Q: What chemical problem does this site on a bacterial GAF domain-containing protein pose for a nanobody?

A: The surface is largely helical, and its nonpolar side chains lie among arginines, a lysine and several acidic residues. A binder has to cover the nonpolar parts without burying unpaired charges or crowding like charges together. All structures and outcomes here are computed, and no experiment supports them.

Q: The target sequence is: MTVYERDYQAVAMALAEVRGNRHRRMGEVCDVLWRFFRDEGVSWVGFYEKDDEADQMSLVCSRNKPACSPIELRGVCGMCWKKKRSIIVNDVHNLGEHYIACDPKDKSEIVLPMFESDGSCYGVLDLDSHDRNAFYEHDVIELRRLMESTAISWPSSHIPALIY

The starting nanobody is: ELQLVESGGGLVQAGGSLTVSCAASGDSVDNLRMGWSRQAPGKERELVAEILRVGFTFYADTVKGRFTISRDNAKNTLYLQMNSLKPEDTAMYYCAATSSDPVDYYEHWGQGTQVTVSG

Predicted complex (target, then binder):
Amino acid sequence: MTVYERDYQAVAMALAEVRGNRHRRMGEVCDVLWRFFRDEGVSWVGFYEKDDEADQMSLVCSRNKPACSPIELRGVCGMCWKKKRSIIVNDVHNLGEHYIACDPKDKSEIVLPMFESDGSCYGVLDLDSHDRNAFYEHDVIELRRLMESTAISWPSSHIPALIY
Amino acid sequence: ELQLVESGGGLVQAGGSLTVSCAASGDSVDNLRMGWSRQAPGKERELVAEILRVGFTFYADTVKGRFTISRDNAKNTLYLQMNSLKPEDTAMYYCAATSSDPVDYYEHWGQGTQVTVSG
């Protein structure tokens, strides 16, 4: 089991000049997170947004394969969106009915809600790992700061992640 | 439509240097995630260098320290400077780009420029 020390300061510096609309910013975040963390236990990174007229979420951008879209709300991304709360999944086999296998190699996951100015959740950031226990509360803190500094999410109060 | 045209390939002695270029039209190089891939006969295409829209660069281990990717926004051109060339670097070199964010691949490819390293 490897304990990952991810350099979020370097990521923030790489994203200091990010600009454009929110979808463009999401794509640049995916690029940077993937390139910096693909050797730090991250097997996949992507953003999903809640569809306005259906009980599903659609992929906005991602790095690595496979990439599933649309996805059902019963999974971890849907749960994150419904609860407006970050989720750390230490082992996907702890998920019971919420388990949705897009990549059968995935063993752990971290999901963060993305907020509008009115406090509503419009989507999620999702990172997967082929390792168990690959994500920590420190990742929630740093990823939330990153989503705020890149203007992908409006600021919110930190609440500890739900752990599975 | 985005078009990519490579140039600068040729025959070079082992240990030598060569720069290949990729002229882009239809979009700005700083709006694109871009890279250089190479393909030797009978082998799969290999990504050797990538430059992100934010300007950071990444290299395959086989070329790290020897190759440098860069772009010139004024000329709308991507470059690959190849130093300390080896016979194993012999390949067709392709410029690649994407402006689309939901995919983990390149949508646009040039026709390639041949680099041959004799040694």
């Amino acid at each position: 089991m490897t304990v990952y020390e991810r350099d979020y300061q370097a990521v923030a510096m790489a994203l200091a000049e990010v600009r454009g609309n929110r979808h463009r910013r999401m794509g640049e975040v995916c690029d940077v997170l993937w390139r910096f963390f693909r050797d730090e236990g991250v097997s996949w990174v992507g953003f999903y947004e809640k569809d306005d007229e259906a009980d599903q979420m659609s992929l906005v951008c991602s790095r690595n394969k496979p990439a599933c879209s649309p996805i059902e709300l019963r999974g971890v991304c849907g749960m994150c969106w419904k609860k407006k709360r970050s989720i750390i999944v230490n082992d996907v086999h702890n998920l019971g009915e919420h388990y949705i296998a897009c990549d059968p190699k995935d063993k752990s996951e971290i999901v963060l809600p993305m907020f509008e100015s009115d406090g509503s959740c419009y989507g999620v950031l999702d990172l997967d790992s082929h390792d168990r226990n690959a994500f920590y509360e420190h990742d929630v803190i740093e990823l939330r700061r990153l989503m705020e500094s890149t203007a992908i999410s409006w600021p919110s109060s930190h609440i500890p992640a739900l752990i599975y | 439509e985005l078009q990519l045209v490579e140039s600068g390939g040729g025959l070079v002695q082992a240990g030598g240097s060569l720069t290949v270029s990729c002229a882009a039209s239809g979009d700005s190089v700083d709006n694109l995630r871009m890279g250089w891939s190479r393909q030797a006969p009978g082998k799969e295409r290999e990504l050797v260098a990538e430059i992100l829209r934010v300007g950071f660069t990444f290299y395959a281990d086989t070329v790290k320290g020897r190759f440098t990717i860069s772009r010139d926004n004024a000329k709308n051109t991507l470059y690959l400077q190849m130093n300390s060339l080896k016979p194993e670097d012999t390949a067709m070199y392709y410029c690649a780009a994407t402006s689309s964010d939901p995919v983990d691949y390149y949508e646009h490819w040039g026709q390639g420029t041949q680099v041959t390293v004799s040694g």

Numbering runs sequentially along each chain, with no antibody scheme. What happens with aspartate in place of Tyr105, in the binder's CDR3 loop?

A: The substitution is predicted to be helpful. Tyrosine makes no lasting contact with the target, whereas aspartate forms a salt bridge with target Lys65. A negative charge probably suits this basic stretch of the surface. This design becomes the current lead.

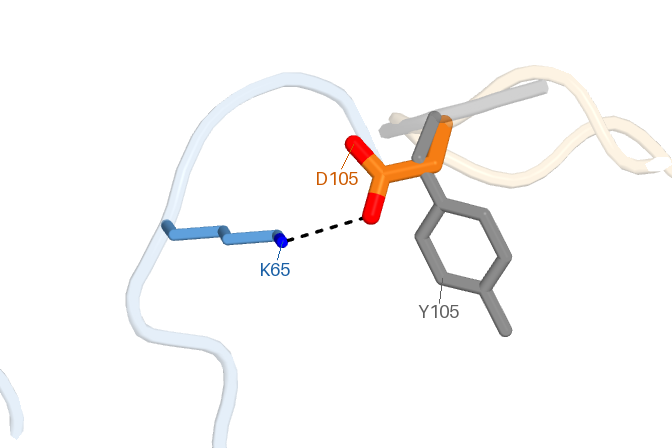
Aspartate in place of Tyr105 near target Lys65, with the old side chain gray, the new one orange and the target blue. In every panel, a dashed line is a polar contact in that particular model; only those that persist from model to model count as bonds in the text.

Q: Building on that, what about tryptophan in place of Arg33, in CDR1?

A: Predicted binding is stronger. Arginine pairs with target Asp31 but also puts a positive charge beside target Arg63. Tryptophan lies against both, as well as the target's Trp34 and Arg35, so the gain plausibly comes from broader packing and less repulsion. The binder also shifts, and its Asp105 loses the bridge to target Lys65. The current lead now carries both substitutions.

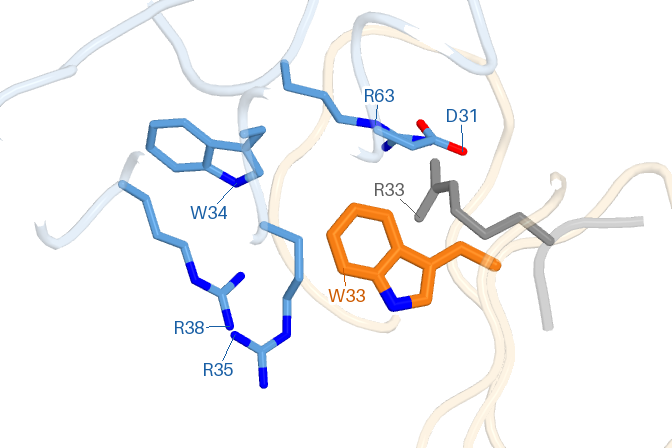
Tryptophan in place of Arg33, with target Asp31, Trp34, Arg35, Arg38 and Arg63.

Q: How does serine in place of Arg53, in CDR2, fare?

A: It is predicted to be very harmful. Arg53 forms a salt bridge with target Asp31, rests against target Gly27 and hydrogen bonds to that glycine's backbone. Serine is presumably too short to do the same, and it has no charge. The design cannot be placed reliably on the target, so its contacts are unknown and it is set aside.

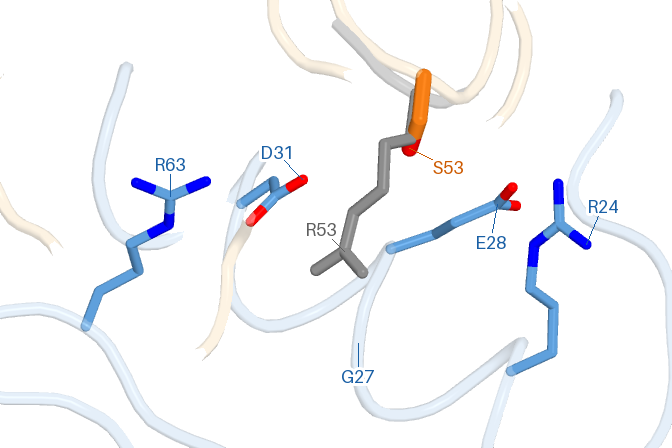
Serine in place of Arg53, with target Arg24, Gly27, Glu28, Asp31 and Arg63.

Q: And leucine in place of Phe56, in the same loop?

A: Predicted binding is far weaker, and no dependable arrangement of the complex emerges. In the current lead, Phe56 sits against target Ala14 and Phe36. Leucine is also hydrophobic, which suggests that this patch needs the size or flat face of the ring. Phenylalanine stays.

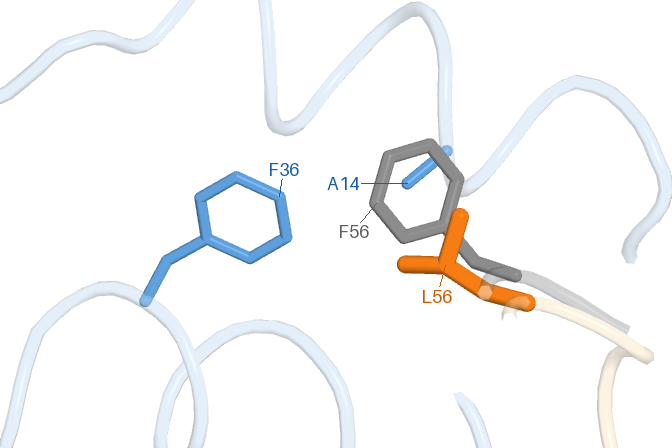
Leucine in place of Phe56, beside target Ala14 and Phe36.

Q: What does asparagine in place of Asp104 do in CDR3?

A: It is predicted to be harmless, with no real gain. Aspartate leans on target Asn64, while asparagine only grazes target Lys65, and binder Val103 loses its backbone hydrogen bond to target Arg63. Asp104 has no salt bridge in the current lead, which may be why its charge is dispensable. The substitution is not carried forward.

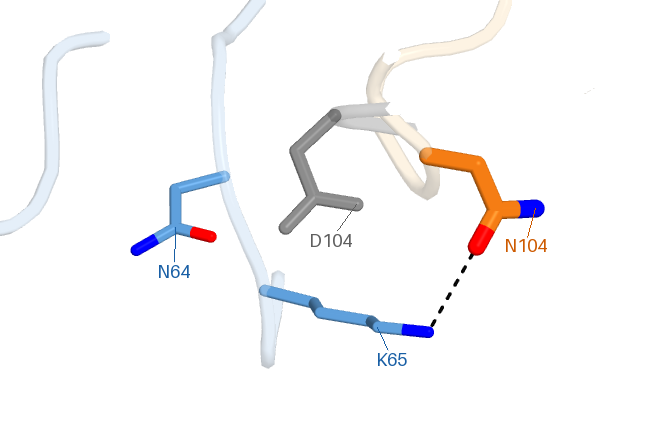
Asparagine in place of Asp104, with target Asn64 and Lys65.

Q: What about glutamine in place of Glu50, in CDR2?

A: That design has far weaker predicted binding and is dropped. Glu50 forms a salt bridge with target Arg35, and with glutamine the binder's position becomes uncertain. Since the two side chains are nearly the same size and shape, the missing negative charge is the likely cause.

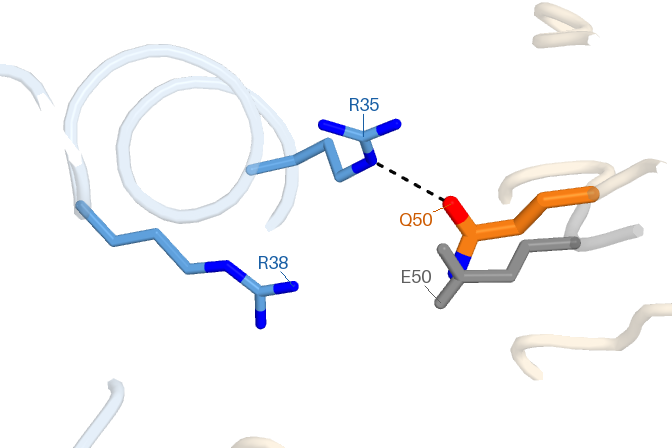
Glutamine in place of Glu50, near target Arg35 and Arg38.

Q: Suppose the binder has asparagine in place of Phe56?

A: The prediction is that this is very harmful. There is no trustworthy placement from which to read new contacts, but a small polar amide seems a poor replacement for a ring covering the nonpolar Ala14 and Phe36 of the target. The current lead stands.

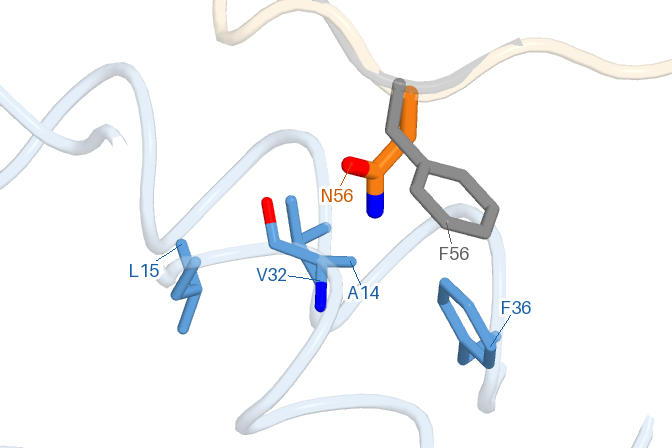
Asparagine in place of Phe56, laid onto the earlier design's pose, with target Ala14, Leu15, Val32 and Phe36.

Q: In CDR1, how does serine in place of Asp30 compare?

A: Predicted binding is weaker, so aspartate is retained. Either residue makes a backbone hydrogen bond to target Arg24, and the contacts therefore do not explain the difference. Losing a longer-range attraction to the target's arginines is one possibility.

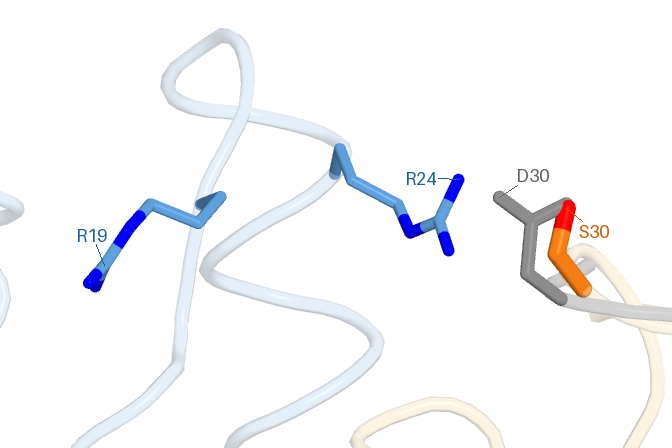
Serine in place of Asp30, with target Arg19 and Arg24.

Q: What comes of aspartate in place of Glu50?

A: Predicted binding is essentially unchanged. Aspartate keeps the salt bridge with target Arg35 and also nestles against it, so a shorter acid apparently serves as well. Elsewhere, binder Pro102 gains a backbone hydrogen bond to target Ser62 as binder Val103 loses its bond to target Arg63. The current lead keeps glutamate.

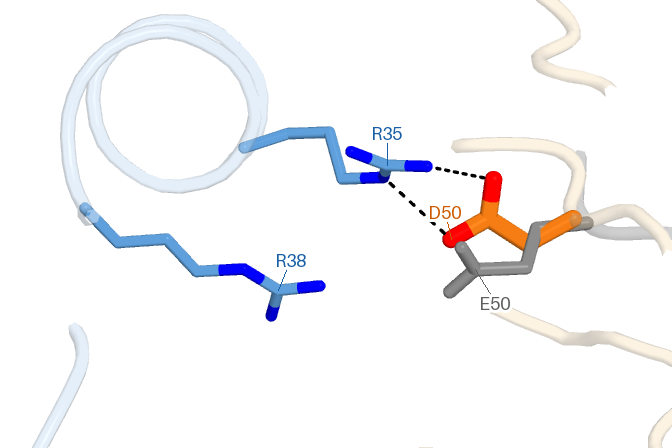
Aspartate in place of Glu50, near target Arg35 and Arg38.

Q: And glycine in place of Glu50?

A: This is predicted to be very harmful and is not adopted. Glycine removes the side chain that pairs with target Arg35, and the design has no reliable bound position. Together with glutamine and aspartate, it points to a need for negative charge here, with some freedom in length.

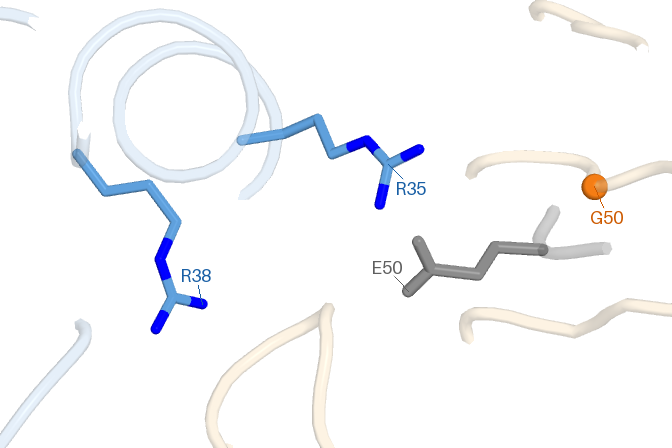
Glycine in place of Glu50, near target Arg35 and Arg38.

Q: How about arginine in place of Phe56?

A: Predicted binding is much weaker, with the geometry of the complex left unresolved. Arginine is large, but its flexible, charged side chain probably suits target Ala14 and Phe36 poorly. Neither bulk nor hydrophobicity alone seems to replace the aromatic ring, which remains in the current lead.

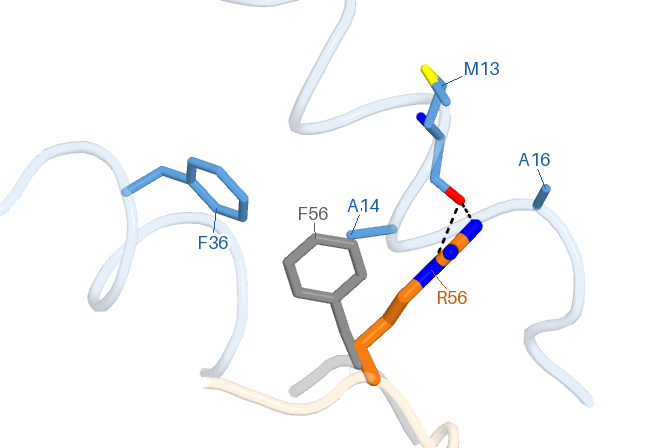
Arginine in place of Phe56, with target Met13, Ala14, Ala16 and Phe36.

Q: What is the effect of tryptophan in place of Thr98, in CDR3?

A: It is predicted to be helpful. Threonine hydrogen bonds to target Arg63, and with tryptophan the link is a backbone hydrogen bond. Binder Glu50 gains packing against target Arg35, while binder Val103 loses its backbone bond to target Arg63. The new ring has no evident packing partner on the target, so the benefit is not fully explained and may be indirect. Trp98 joins Trp33 and Asp105 in the current lead.

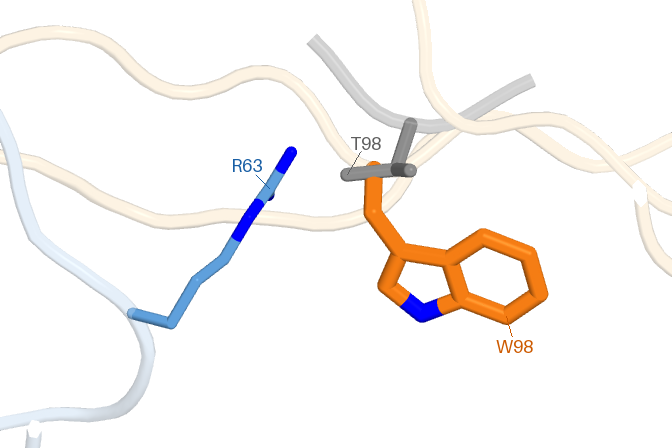
Tryptophan in place of Thr98, beside target Arg63.

Q: What if that design has arginine in place of Trp33, restoring the starting residue?

A: Predicted binding becomes far weaker. Tryptophan's packing against target Asp31, Trp34, Arg35 and Arg63 disappears, and binder Glu50 loses its packing against target Arg35. The arginine sits near the positive charge of target Arg63, this time without a salt bridge to compensate. That supports the idea that a broad, neutral ring suits this spot, and Trp33 stays.

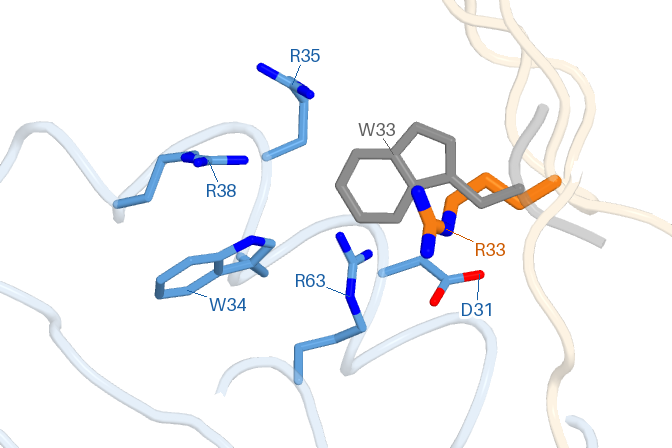
Arginine in place of Trp33, with target Asp31, Trp34, Arg35, Arg38 and Arg63.

Q: And asparagine in place of Asp101, in CDR3?

A: The substitution is predicted to be harmless, leaving the design about level with the current lead. Neither residue touches the target consistently, which probably explains the tolerance. Binder Pro102 gains a backbone hydrogen bond to target Ser62 with no apparent benefit, and aspartate is kept.

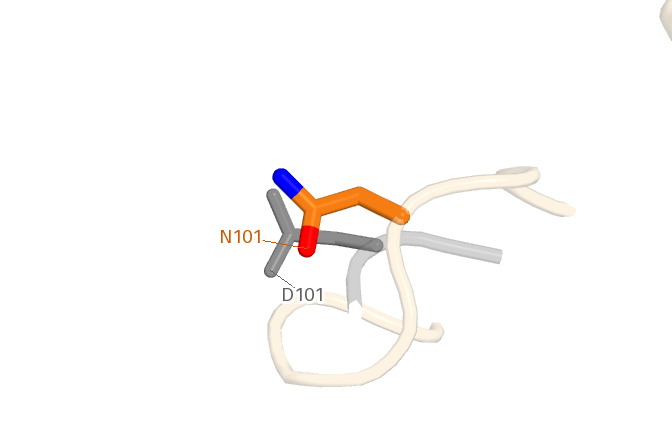
Asparagine in place of Asp101, with no target residue close enough to be drawn.

Q: With Trp98 now present, what does serine in place of Arg53 do?

A: Again it is predicted to be very harmful, so arginine remains. Serine preserves the backbone hydrogen bond to target Arg19, but loses the salt bridge to target Asp31 and the packing and hydrogen bond at target Gly27. Those losses appear to outweigh any relief from removing a positive charge near target Arg63.

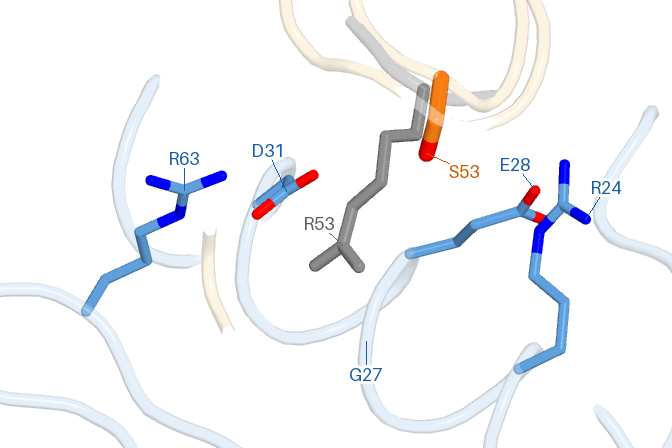
Serine in place of Arg53, shown with target Arg24, Gly27, Glu28, Asp31 and Arg63.

Q: Which design ranks best overall?

A: It is the one with tryptophan in place of Arg33, tryptophan in place of Thr98 and aspartate in place of Tyr105. Its predicted binding is far stronger than that of the start, and its interface is modelled with confidence. Its sequence is: ELQLVESGGGLVQAGGSLTVSCAASGDSVDNLWMGWSRQAPGKERELVAEILRVGFTFYADTVKGRFTISRDNAKNTLYLQMNSLKPEDTAMYYCAAWSSDPVDDYEHWGQGTQVTVSG

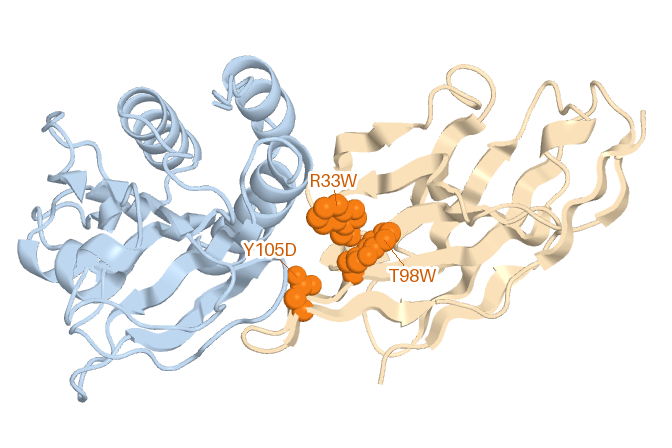
The whole final complex, with the target pale blue, the binder pale orange and the side chains that differ from the start as orange spheres.

Q: So what does this target want from a binder?

A: The predictions favor aromatic packing combined with well-placed charges. Binder position 33 does better with tryptophan, spread across target Asp31, Trp34, Arg35 and Arg63. In CDR2, they favor an acid of either length at 50 for target Arg35, arginine at 53 for target Asp31 and Gly27, and phenylalanine at 56 for target Ala14 and Phe36. The binder's Leu52, Val54 and Phe58 extend the packing, though no substitution tests them.

Around that core, the predictions prefer aspartate at 30, tryptophan at 98 and aspartate at 105, which pairs with target Arg63 in the best design. Binder positions 101 and 104 each tolerate asparagine. The changes they disfavor most are arginine at 33, a neutral residue at 50, serine at 53, and trading the ring at 56 for an aliphatic, polar or charged side chain.